The target is a transcriptional regulator from Corynebacterium: MKHADWFSELPSSPSIRAASKKTGIQVTTLARQLNRGTIPAENVIKLCQAYGKSPITGLIETGYISPQNFQKSDIIVYALQNATNQQIANEFTRRLGTD

The starting binder is an antibody Fv: VH: QVQLVQSGAEVKKPGASVKVSCKASGYTFDLATVNWMRQAPGQGLEWMGWIFIKFSDTTYADKFQGRVTFTLDTSISTAYMELSRLRSDDTAVYYCARWWEPSENQPPQNIWGQGTLVTVSS VL: DVVMTQSPLSLPVTLGQPASISCRSSQSLLDSDGDSQLHWYLQKPGQSPQLLIYEASNRYSGVPDRFSGSGSGTDFTLKISRVEAEDVGVYYCMQDNYVPLTFGQGTKLEIK

This is the structural model for those sequences.
């Protein structure tokens, strides 16, 4: 996905000035990156975090991470290790209810 | 070959408004900005602001905030600058310029219009 | 606002001799990508400005190699190794690291 299109699809479709304020990226820097068509990965992460979007999804969509090179097992292990007992129980209940 | 062609010279009275057009020909690049500058007679260059073409996202220099409006008509590849409540010290040549940053697939471009003289006199 | 100070403001030069123009900014022009966002323009008599050097040291397309730029941060220099008649005009440095974008006062280059 082109990075300027990716930016326009952020939640609430922010202006460059609003995104600058929320992320701390200088408005001239963000404008320059959008103008050249490439937002650095660190700024993709900052934008995702500021607008409630998964940084991993953002990095895949902007082409910094290939879906084929992405190991889902690492995320599954991490998610299980950090989930609360209630979150695990809720997911288990959801799976049983889809039958 | 990309060119920017601006509208012709204008003579205005104090308190009036002026709208300068800036038409791109040859090719339009959606990621570019249109910058507006002015140059009073015998003086240097002053940046007035920009509009980011893809988002129609404007930034105005504080000095012009509230008196200037930038707009686009992308169907005819034309940018506009409107300056209101004109004063004699607004007499200047007004320039539009389009900036493209270098990228892997496109060379850098920095293209200026020919300038539009706006004279404000009683 | 970032103040851009050029020196000299008037530069008479003998044809074929070198010329040097200084530009100093009131704040560092180094952006987060490590590039100095300082650009040099030439405005020939009766013409619009044209880009010569972008990001301190890169020649714009079609600019002769007798033009070179150097510097980083706050102190920048434009050099012309051998001045030609077509080099006459006003030279501006400009920064786009901070809003508002600002230009130097200009340096008028003339042939003696």
């Amino acid at each position: 996905m082109k990075h300027a299109d990716w930016f326009s699809e952020l939640p609430s479709s922010p202006s460059i000035r609003a995104a600058s304020k929320k992320t701390g990226i200088q408005v001239t820097t963000l404008a320059r990156q959008l103008n050249r068509g490439t937002i650095p990965a660190e700024n993709v992460i900052k934008l995702c975090q500021a607008y409630g979007k998964s940084p991993i999804t953002g990095l895949i969509e902007t082409g910094y991470i290939s879906p084929q090179n992405f190991q889902k097992s690492d995320i599954i292990v991490y998610a299980l290790q950090n989930a609360t007992n209630q979150q695990i129980a809720n997911e288990f209940t959801r799976r049983l209810g889809t039958d | 070959q990309v060119q920017l062609v601006q509208s012709g010279a204008e003579v205005k009275k104090p308190g009036a408004s002026v709208k300068v057009s800036c038409k791109a020909s040859g090719y339009t690049f959606d990621l570019a900005t249109v910058n507006w500058m002015r140059q009073a007679p015998g003086q240097g260059l002053e940046w007035m602001g920009w509009i980011f073409i893809k988002f129609s996202d404007t930034t105005y220099a504080d000095k012009f905030q509230g008196r200037v409006t930038f707009t686009l008509d992308t169907s005819i590849s034309t940018a506009y600058m409107e300056l209101s409540r004109l004063r004699s010290d607004d007499t200047a040549v007004y320039y539009c310029a389009r900036w493209w940053e270098p990228s892997e697939n496109q060379p850098p471009q920095n293209i200026w219009g020919q300038g539009t003289l706006v004279t404000v006199s009683s | 606002d970032v103040v851009m100070t050029q020196s000299p403001l008037s530069l008479p030069v003998t044809l074929g001799q070198p010329a040097s123009i200084s530009c100093r900014s009131s704040q560092s022009l180094l952006d987060s990508d490590g590039d100095s966002q300082l650009h040099w323009y030439l405005q020939k008599p009766g013409q619009s400005p044209q880009l010569l050097i972008y990001e301190a040291s890169n020649r714009y397309s079609g600019v002769p190699d007798r033009f070179s730029g150097s510097g980083s941060g706050t102190d920048f220099t434009l050099k012309i190794s051998r001045v030609e008649a077509e080099d006459v005009g006003v030279y501006y440095c400009m920064q786009d690291n901070y809003v508002p974008l600002t230009f130097g006062q200009g340096t008028k280059l003339e042939i003696k």

The site is mostly helical. In the starting model, the heavy chain (HC) sets the aromatic rings of HC F52 and HC F55 against a largely nonpolar patch that includes target F7, I16, A31 and L34, while its CDR-H3 loop meets target N35. The light chain (LC) faces a more polar stretch, where its aspartates pair with target R32 and R36.

Binder residues carry an HC or LC label and are numbered sequentially along each chain, not by an antibody scheme. All structures and binding outcomes here come from a structure prediction model, not from measurement. Each variant is compared with the template, the best design up to that point.

## Variant 1: HC D57→E

Predicted binding is improved by HC D57→E in CDR-H2. The aspartate rests against target S15 and I16 and hydrogen bonds to the I16 backbone. Glutamate keeps these contacts and also reaches the backbone of target R17. Its extra methylene probably places the carboxylate better for accepting hydrogen bonds from backbone NH groups. This variant becomes the template.

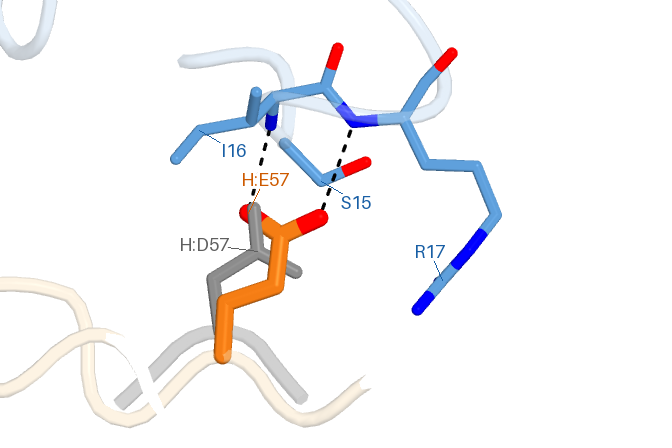
HC D57→E, with the old side chain in gray, the new one in orange, and target S15, I16 and R17 in blue. Only one of the repeated predictions is pictured each time, with dashes for its possible hydrogen bonds; a bond that most other predictions lack is treated as absent in the text.

## Variant 2: LC N97→L

LC N97→L, in CDR-L3, leaves predicted binding unchanged. In the template this residue bonds to target T28 through its own backbone, which leucine can do just as well. Elsewhere, LC D31 gains contact with target T29, while HC L31 and HC E101 lose interactions with target N35, shifts that may offset each other. The template keeps its asparagine.

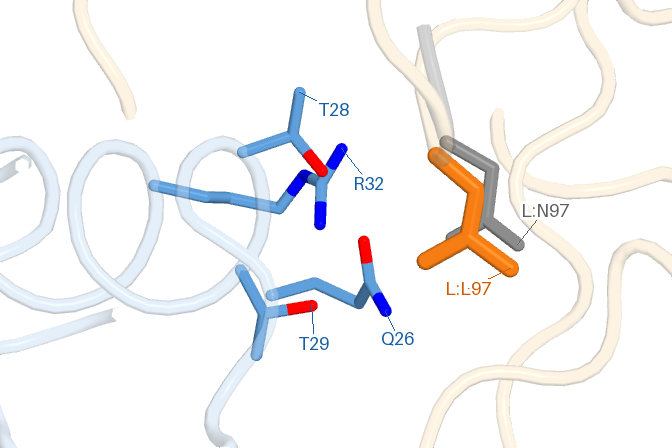
LC N97→L beside target Q26, T28, T29 and R32.

## Variant 3: HC F52→Y

With HC F52→Y in CDR-H2, predicted binding is weaker. Both rings sit among target I16, A31, L34 and N35, and tyrosine adds hydrogen bonds to the backbone of L34 and N35, so the contacts alone do not explain the loss. One possibility is that stripping water from the hydroxyl and fitting it into this space costs more than the new bonds return. Phenylalanine stays.

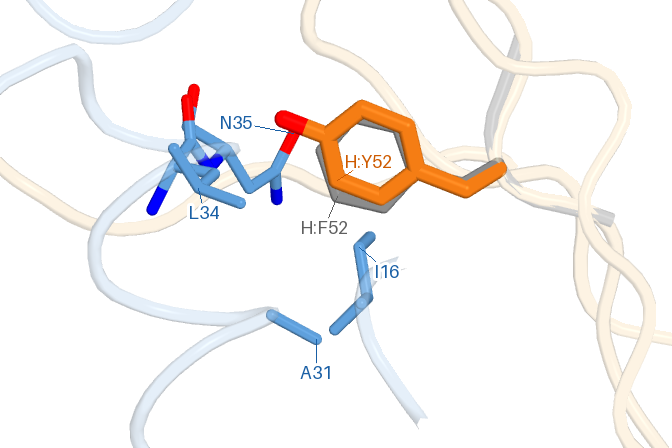
HC F52→Y among target I16, A31, L34 and N35.

## Variant 4: HC F55→G

Predicted affinity decreases sharply with HC F55→G. In the template, this CDR-H2 phenylalanine lies across target F7, S8, I16 and L34. With glycine, the model cannot place the binder reliably, so there are no new contacts to interpret. Losing the ring's nonpolar surface is a likely cause, and glycine may also loosen the loop. The change is dropped.

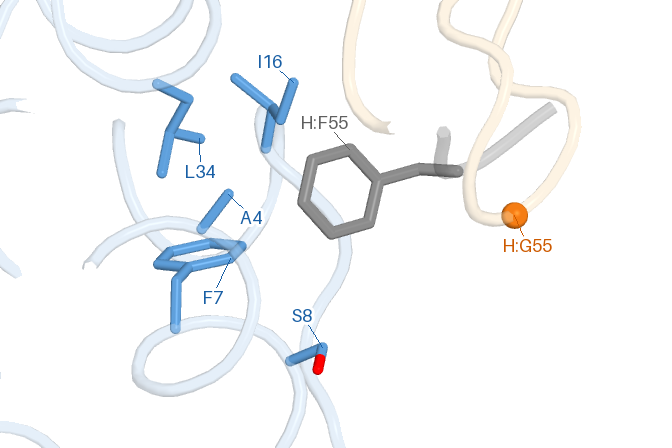
HC F55→G with target A4, F7, S8, I16 and L34.

## Variant 5: HC F55→V

HC F55→V is computed to be strongly unfavorable, and it is not kept. Again, no trustworthy bound arrangement emerges. Valine is hydrophobic, but it is short and branches close to the backbone, so it probably cannot span the patch around target F7 and I16. Taken with the glycine result, this suggests that the position needs the size or flat shape of the ring as well as its nonpolar character.

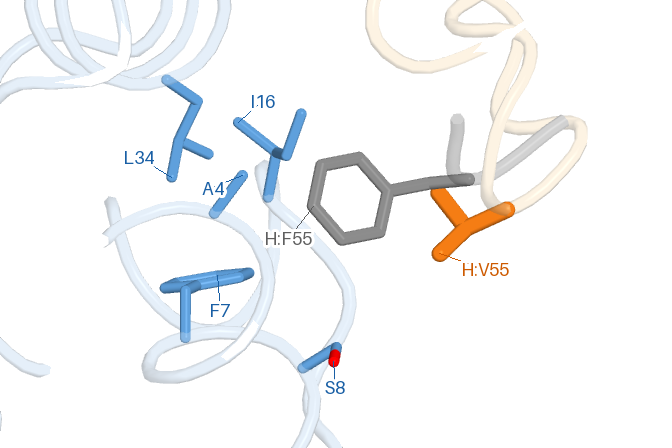
HC F55→V with target A4, F7, S8, I16 and L34.

## Variant 6: LC Y98→L

Predicted binding stays about the same after LC Y98→L in CDR-L3. Tyrosine leans on target Q26, whereas leucine only grazes Q26 and T28. The ring's contact with this polar loop residue therefore seems to contribute little, a reminder that aromatic residues at an interface can differ greatly in importance. The template is unaltered.

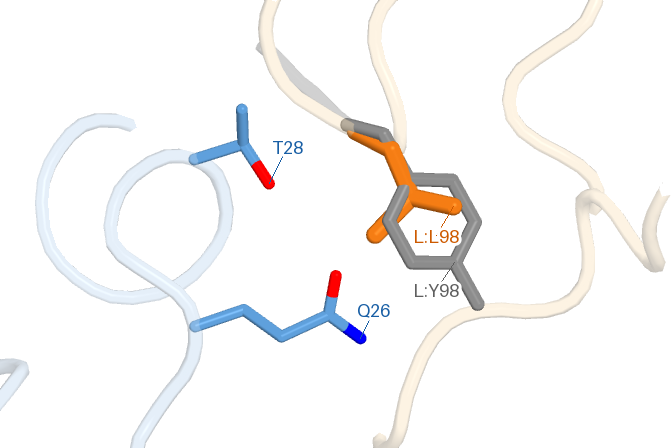
LC Y98→L near target Q26 and T28.

## Variant 7: LC D96→S

LC D96→S, also in CDR-L3, makes predicted binding stronger. Serine gives up the aspartate's salt bridge to target R32 but keeps the hydrogen bond from its own backbone to that residue. Next door, the LC N97 backbone gains a bond to target Q26, while the HC T58 backbone loses one to target R17.

Why would removing a salt bridge help? Target R32 already has an acidic partner in LC D31, so another carboxylate may add crowding and charge repulsion, and a small neutral residue may let the loop settle better. The serine is carried forward.

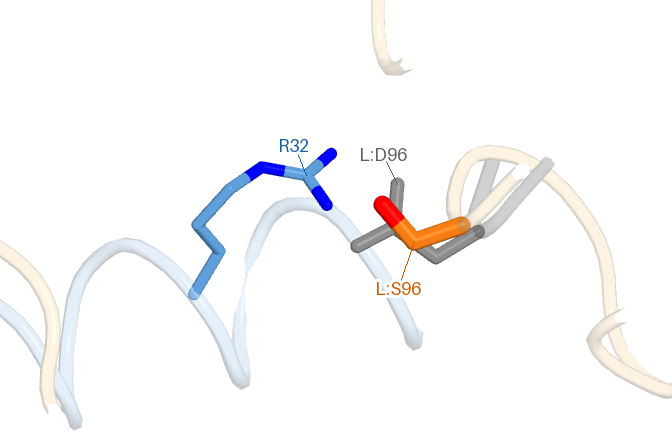
LC D96→S next to target R32.

## Variant 8: HC E57→R

Predicted binding is greatly reduced by HC E57→R. The template's glutamate accepts hydrogen bonds from the backbone of target I16 and R17, and with arginine the complex becomes too uncertain to read. Arginine's side chain is a donor and cannot fill the same role. It would also bring bulk and positive charge close to target R17, which plausibly adds to the damage. Glutamate is retained.

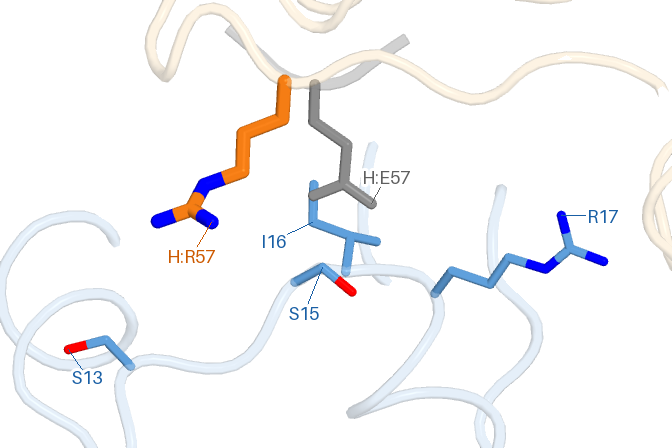
HC E57→R with target S13, S15, I16 and R17.

## Variant 9: LC D33→I

The CDR-L1 change LC D33→I is computed to be unfavorable. Aspartate hydrogen bonds to target Q33 and forms a salt bridge with target R36. Isoleucine can do neither and merely brushes target Q33 and P40. HC E57 and HC T58 gain interactions with target R17, and HC E101 loses its packing against target N35. The missing polar pairing is the likeliest reason for the decline, and the template keeps aspartate.

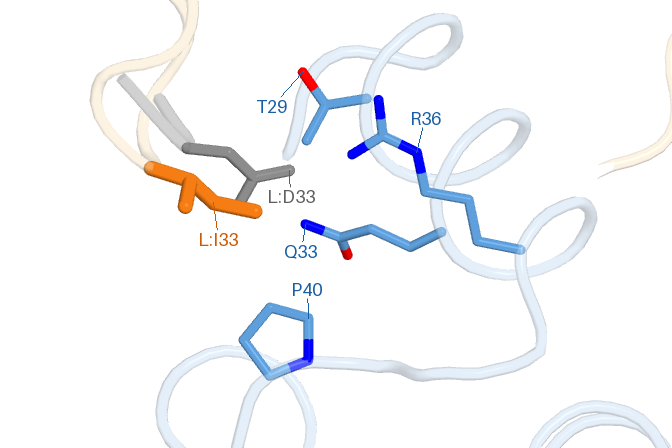
LC D33→I near target T29, Q33, R36 and P40.

## Variant 10: HC P102→W

Predicted affinity decreases with HC P102→W in CDR-H3. Proline makes only glancing contact with target R36, and the much larger tryptophan does no more. HC E57, HC T58 and HC T59 all gain interactions with target R17, so the contacts offer no clear explanation. Proline restricts the backbone and may help hold this loop in a useful shape. It remains in the template.

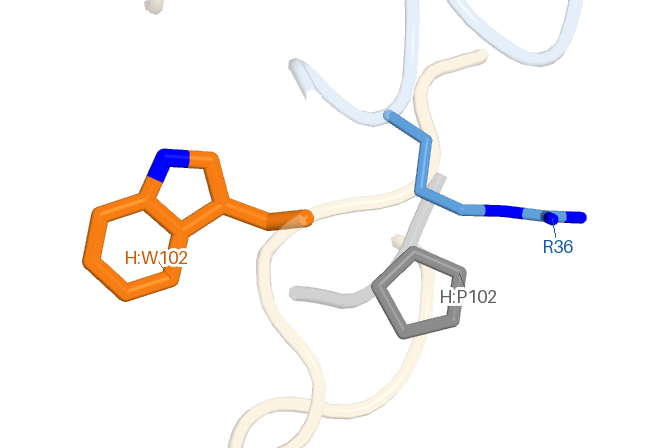
HC P102→W beside target R36.

## Variant 11: HC W100→K

HC W100→K, in the same loop, increases predicted affinity. For all its size, tryptophan hardly reaches target N35, whereas lysine hydrogen bonds to that residue's backbone. A flexible chain ending in an amine seems better suited to finding a backbone carbonyl here than a rigid ring system is. Lysine joins the template.

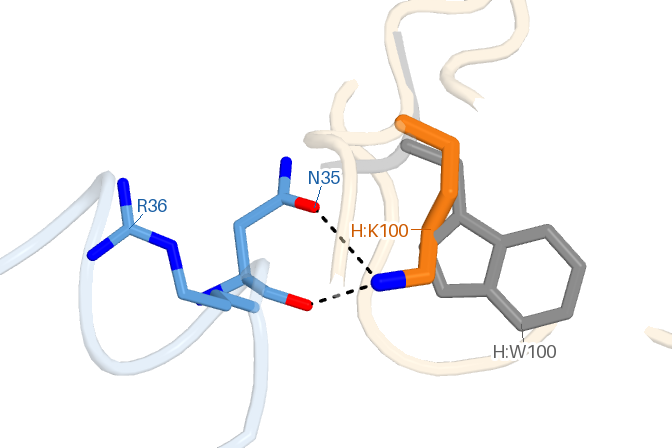
HC W100→K with target N35 and R36.

## Variant 12: HC E57→Y

Predicted binding is weaker with HC E57→Y. Tyrosine still lies against target S15 and I16 and extends to target F7, but the hydrogen bonds to the backbone of I16 and R17 are gone. Packing also shifts elsewhere: some contacts form, while HC K54 loses its packing against target A4 and D5, and HC F55 against target F7. As with arginine, extra bulk appears to be no substitute for a well-placed carboxylate. Glutamate stays.

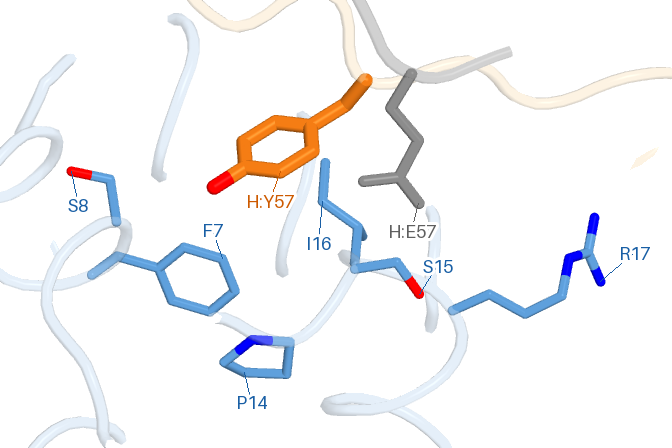
HC E57→Y with target F7, S8, P14, S15, I16 and R17.

## Variant 13: LC D33→E

LC D33→E is computed to be neutral. Glutamate preserves the salt bridge to target R36 but not the hydrogen bond to target Q33, and LC Q37 and LC S96 lose hydrogen bonds to target R32. Set beside the isoleucine variant, this suggests that negative charge matters more here than exact length. The change is not adopted.

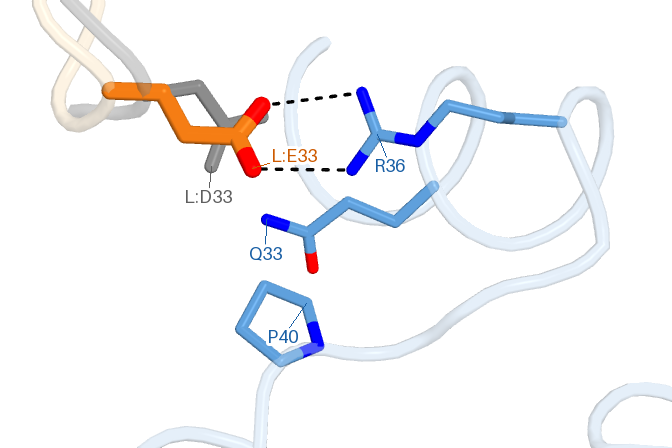
LC D33→E near target Q33, R36 and P40.

## Variant 14: LC N97→D

After LC N97→D, predicted binding is essentially unchanged. The residue's backbone still bonds to target Q26 and T28, and the new carboxylate adds a salt bridge to target R32. That this brings no clear benefit fits the idea that the arginine already has enough acidic company. The template keeps asparagine.

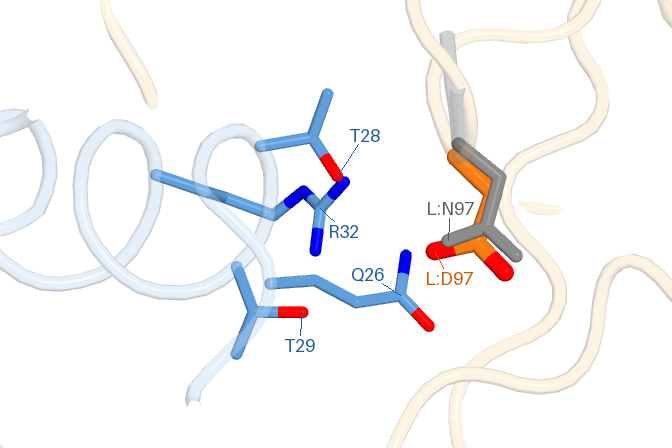
LC N97→D beside target Q26, T28, T29 and R32.

## Variant 15: HC L31→N

Predicted affinity holds steady with HC L31→N in CDR-H1. Both side chains rest against target N35, and asparagine adds a hydrogen bond to the backbone of target L34. The new bond may simply replace one that the amide would otherwise make with water. Leucine is retained.

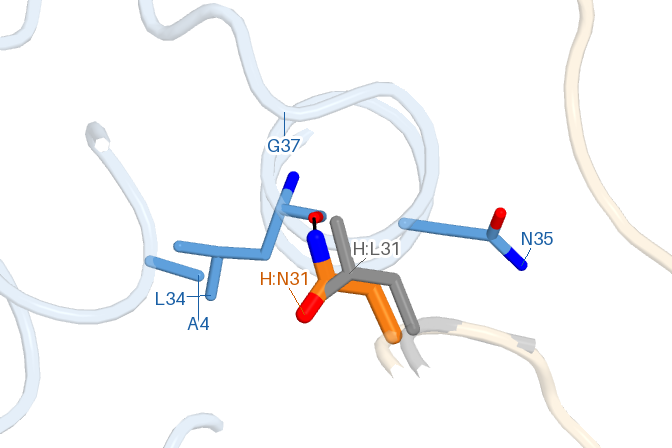
HC L31→N with target A4, L34, N35 and G37.

## Variant 16: HC F52→Y

HC F52→Y, now made on a template carrying LC S96 and HC K100, again reduces predicted binding. Tyrosine keeps the ring's contacts with target I16, A31, L34 and N35 and bonds to the backbone of L34 and N35, while LC Q37 loses a hydrogen bond to target R32. The same outcome in two backgrounds points to a cost of the hydroxyl itself, though the local contacts do not reveal it. Phenylalanine stays.

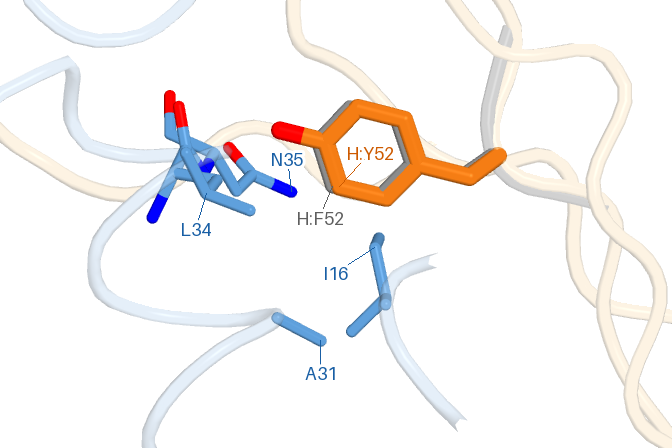
HC F52→Y with target I16, A31, L34 and N35.

## The best design

The best design is variant 11, which combines HC D57→E + HC W100→K + LC D96→S. Its predicted binding is much stronger than that of the starting Fv, and its interface is modelled with confidence.

Its sequence is: VH: QVQLVQSGAEVKKPGASVKVSCKASGYTFDLATVNWMRQAPGQGLEWMGWIFIKFSETTYADKFQGRVTFTLDTSISTAYMELSRLRSDDTAVYYCARWKEPSENQPPQNIWGQGTLVTVSS VL: DVVMTQSPLSLPVTLGQPASISCRSSQSLLDSDGDSQLHWYLQKPGQSPQLLIYEASNRYSGVPDRFSGSGSGTDFTLKISRVEAEDVGVYYCMQSNYVPLTFGQGTKLEIK

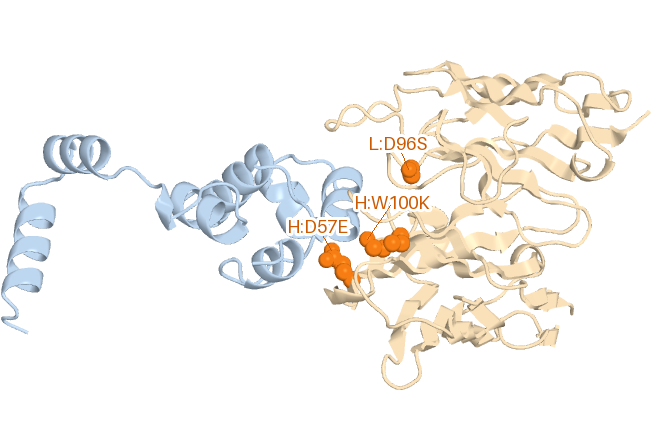
The whole final complex, with the target in pale blue, the binder in pale orange, and the side chains that differ from the start as orange spheres.

## What this target wants

The predictions favor a CDR-H2 that covers the nonpolar patch around target I16 with phenylalanines at HC 52 and HC 55. Beside them, HC 57 does best with an acid long enough to reach the backbone of target I16 and R17, which glutamate provides. In CDR-H3, they favor lysine at HC 100 as a donor to the target N35 backbone, and proline over tryptophan at HC 102.

On the light chain, the favored pattern is aspartate or glutamate at LC 33 for target R36, and a small neutral serine at LC 96, with LC D31 supplying the salt bridge to target R32. LC 97, which works mainly through its backbone, tolerates the substitutions tried, as do LC 98 and HC 31.

The changes to avoid most, by these predictions, are a small side chain at HC 55 and arginine at HC 57. Tyrosine at HC 52 or HC 57 and isoleucine at LC 33 also carry a cost. An added hydrogen bond or salt bridge is not enough to justify a change, and further acids around target R32 bring no predicted gain.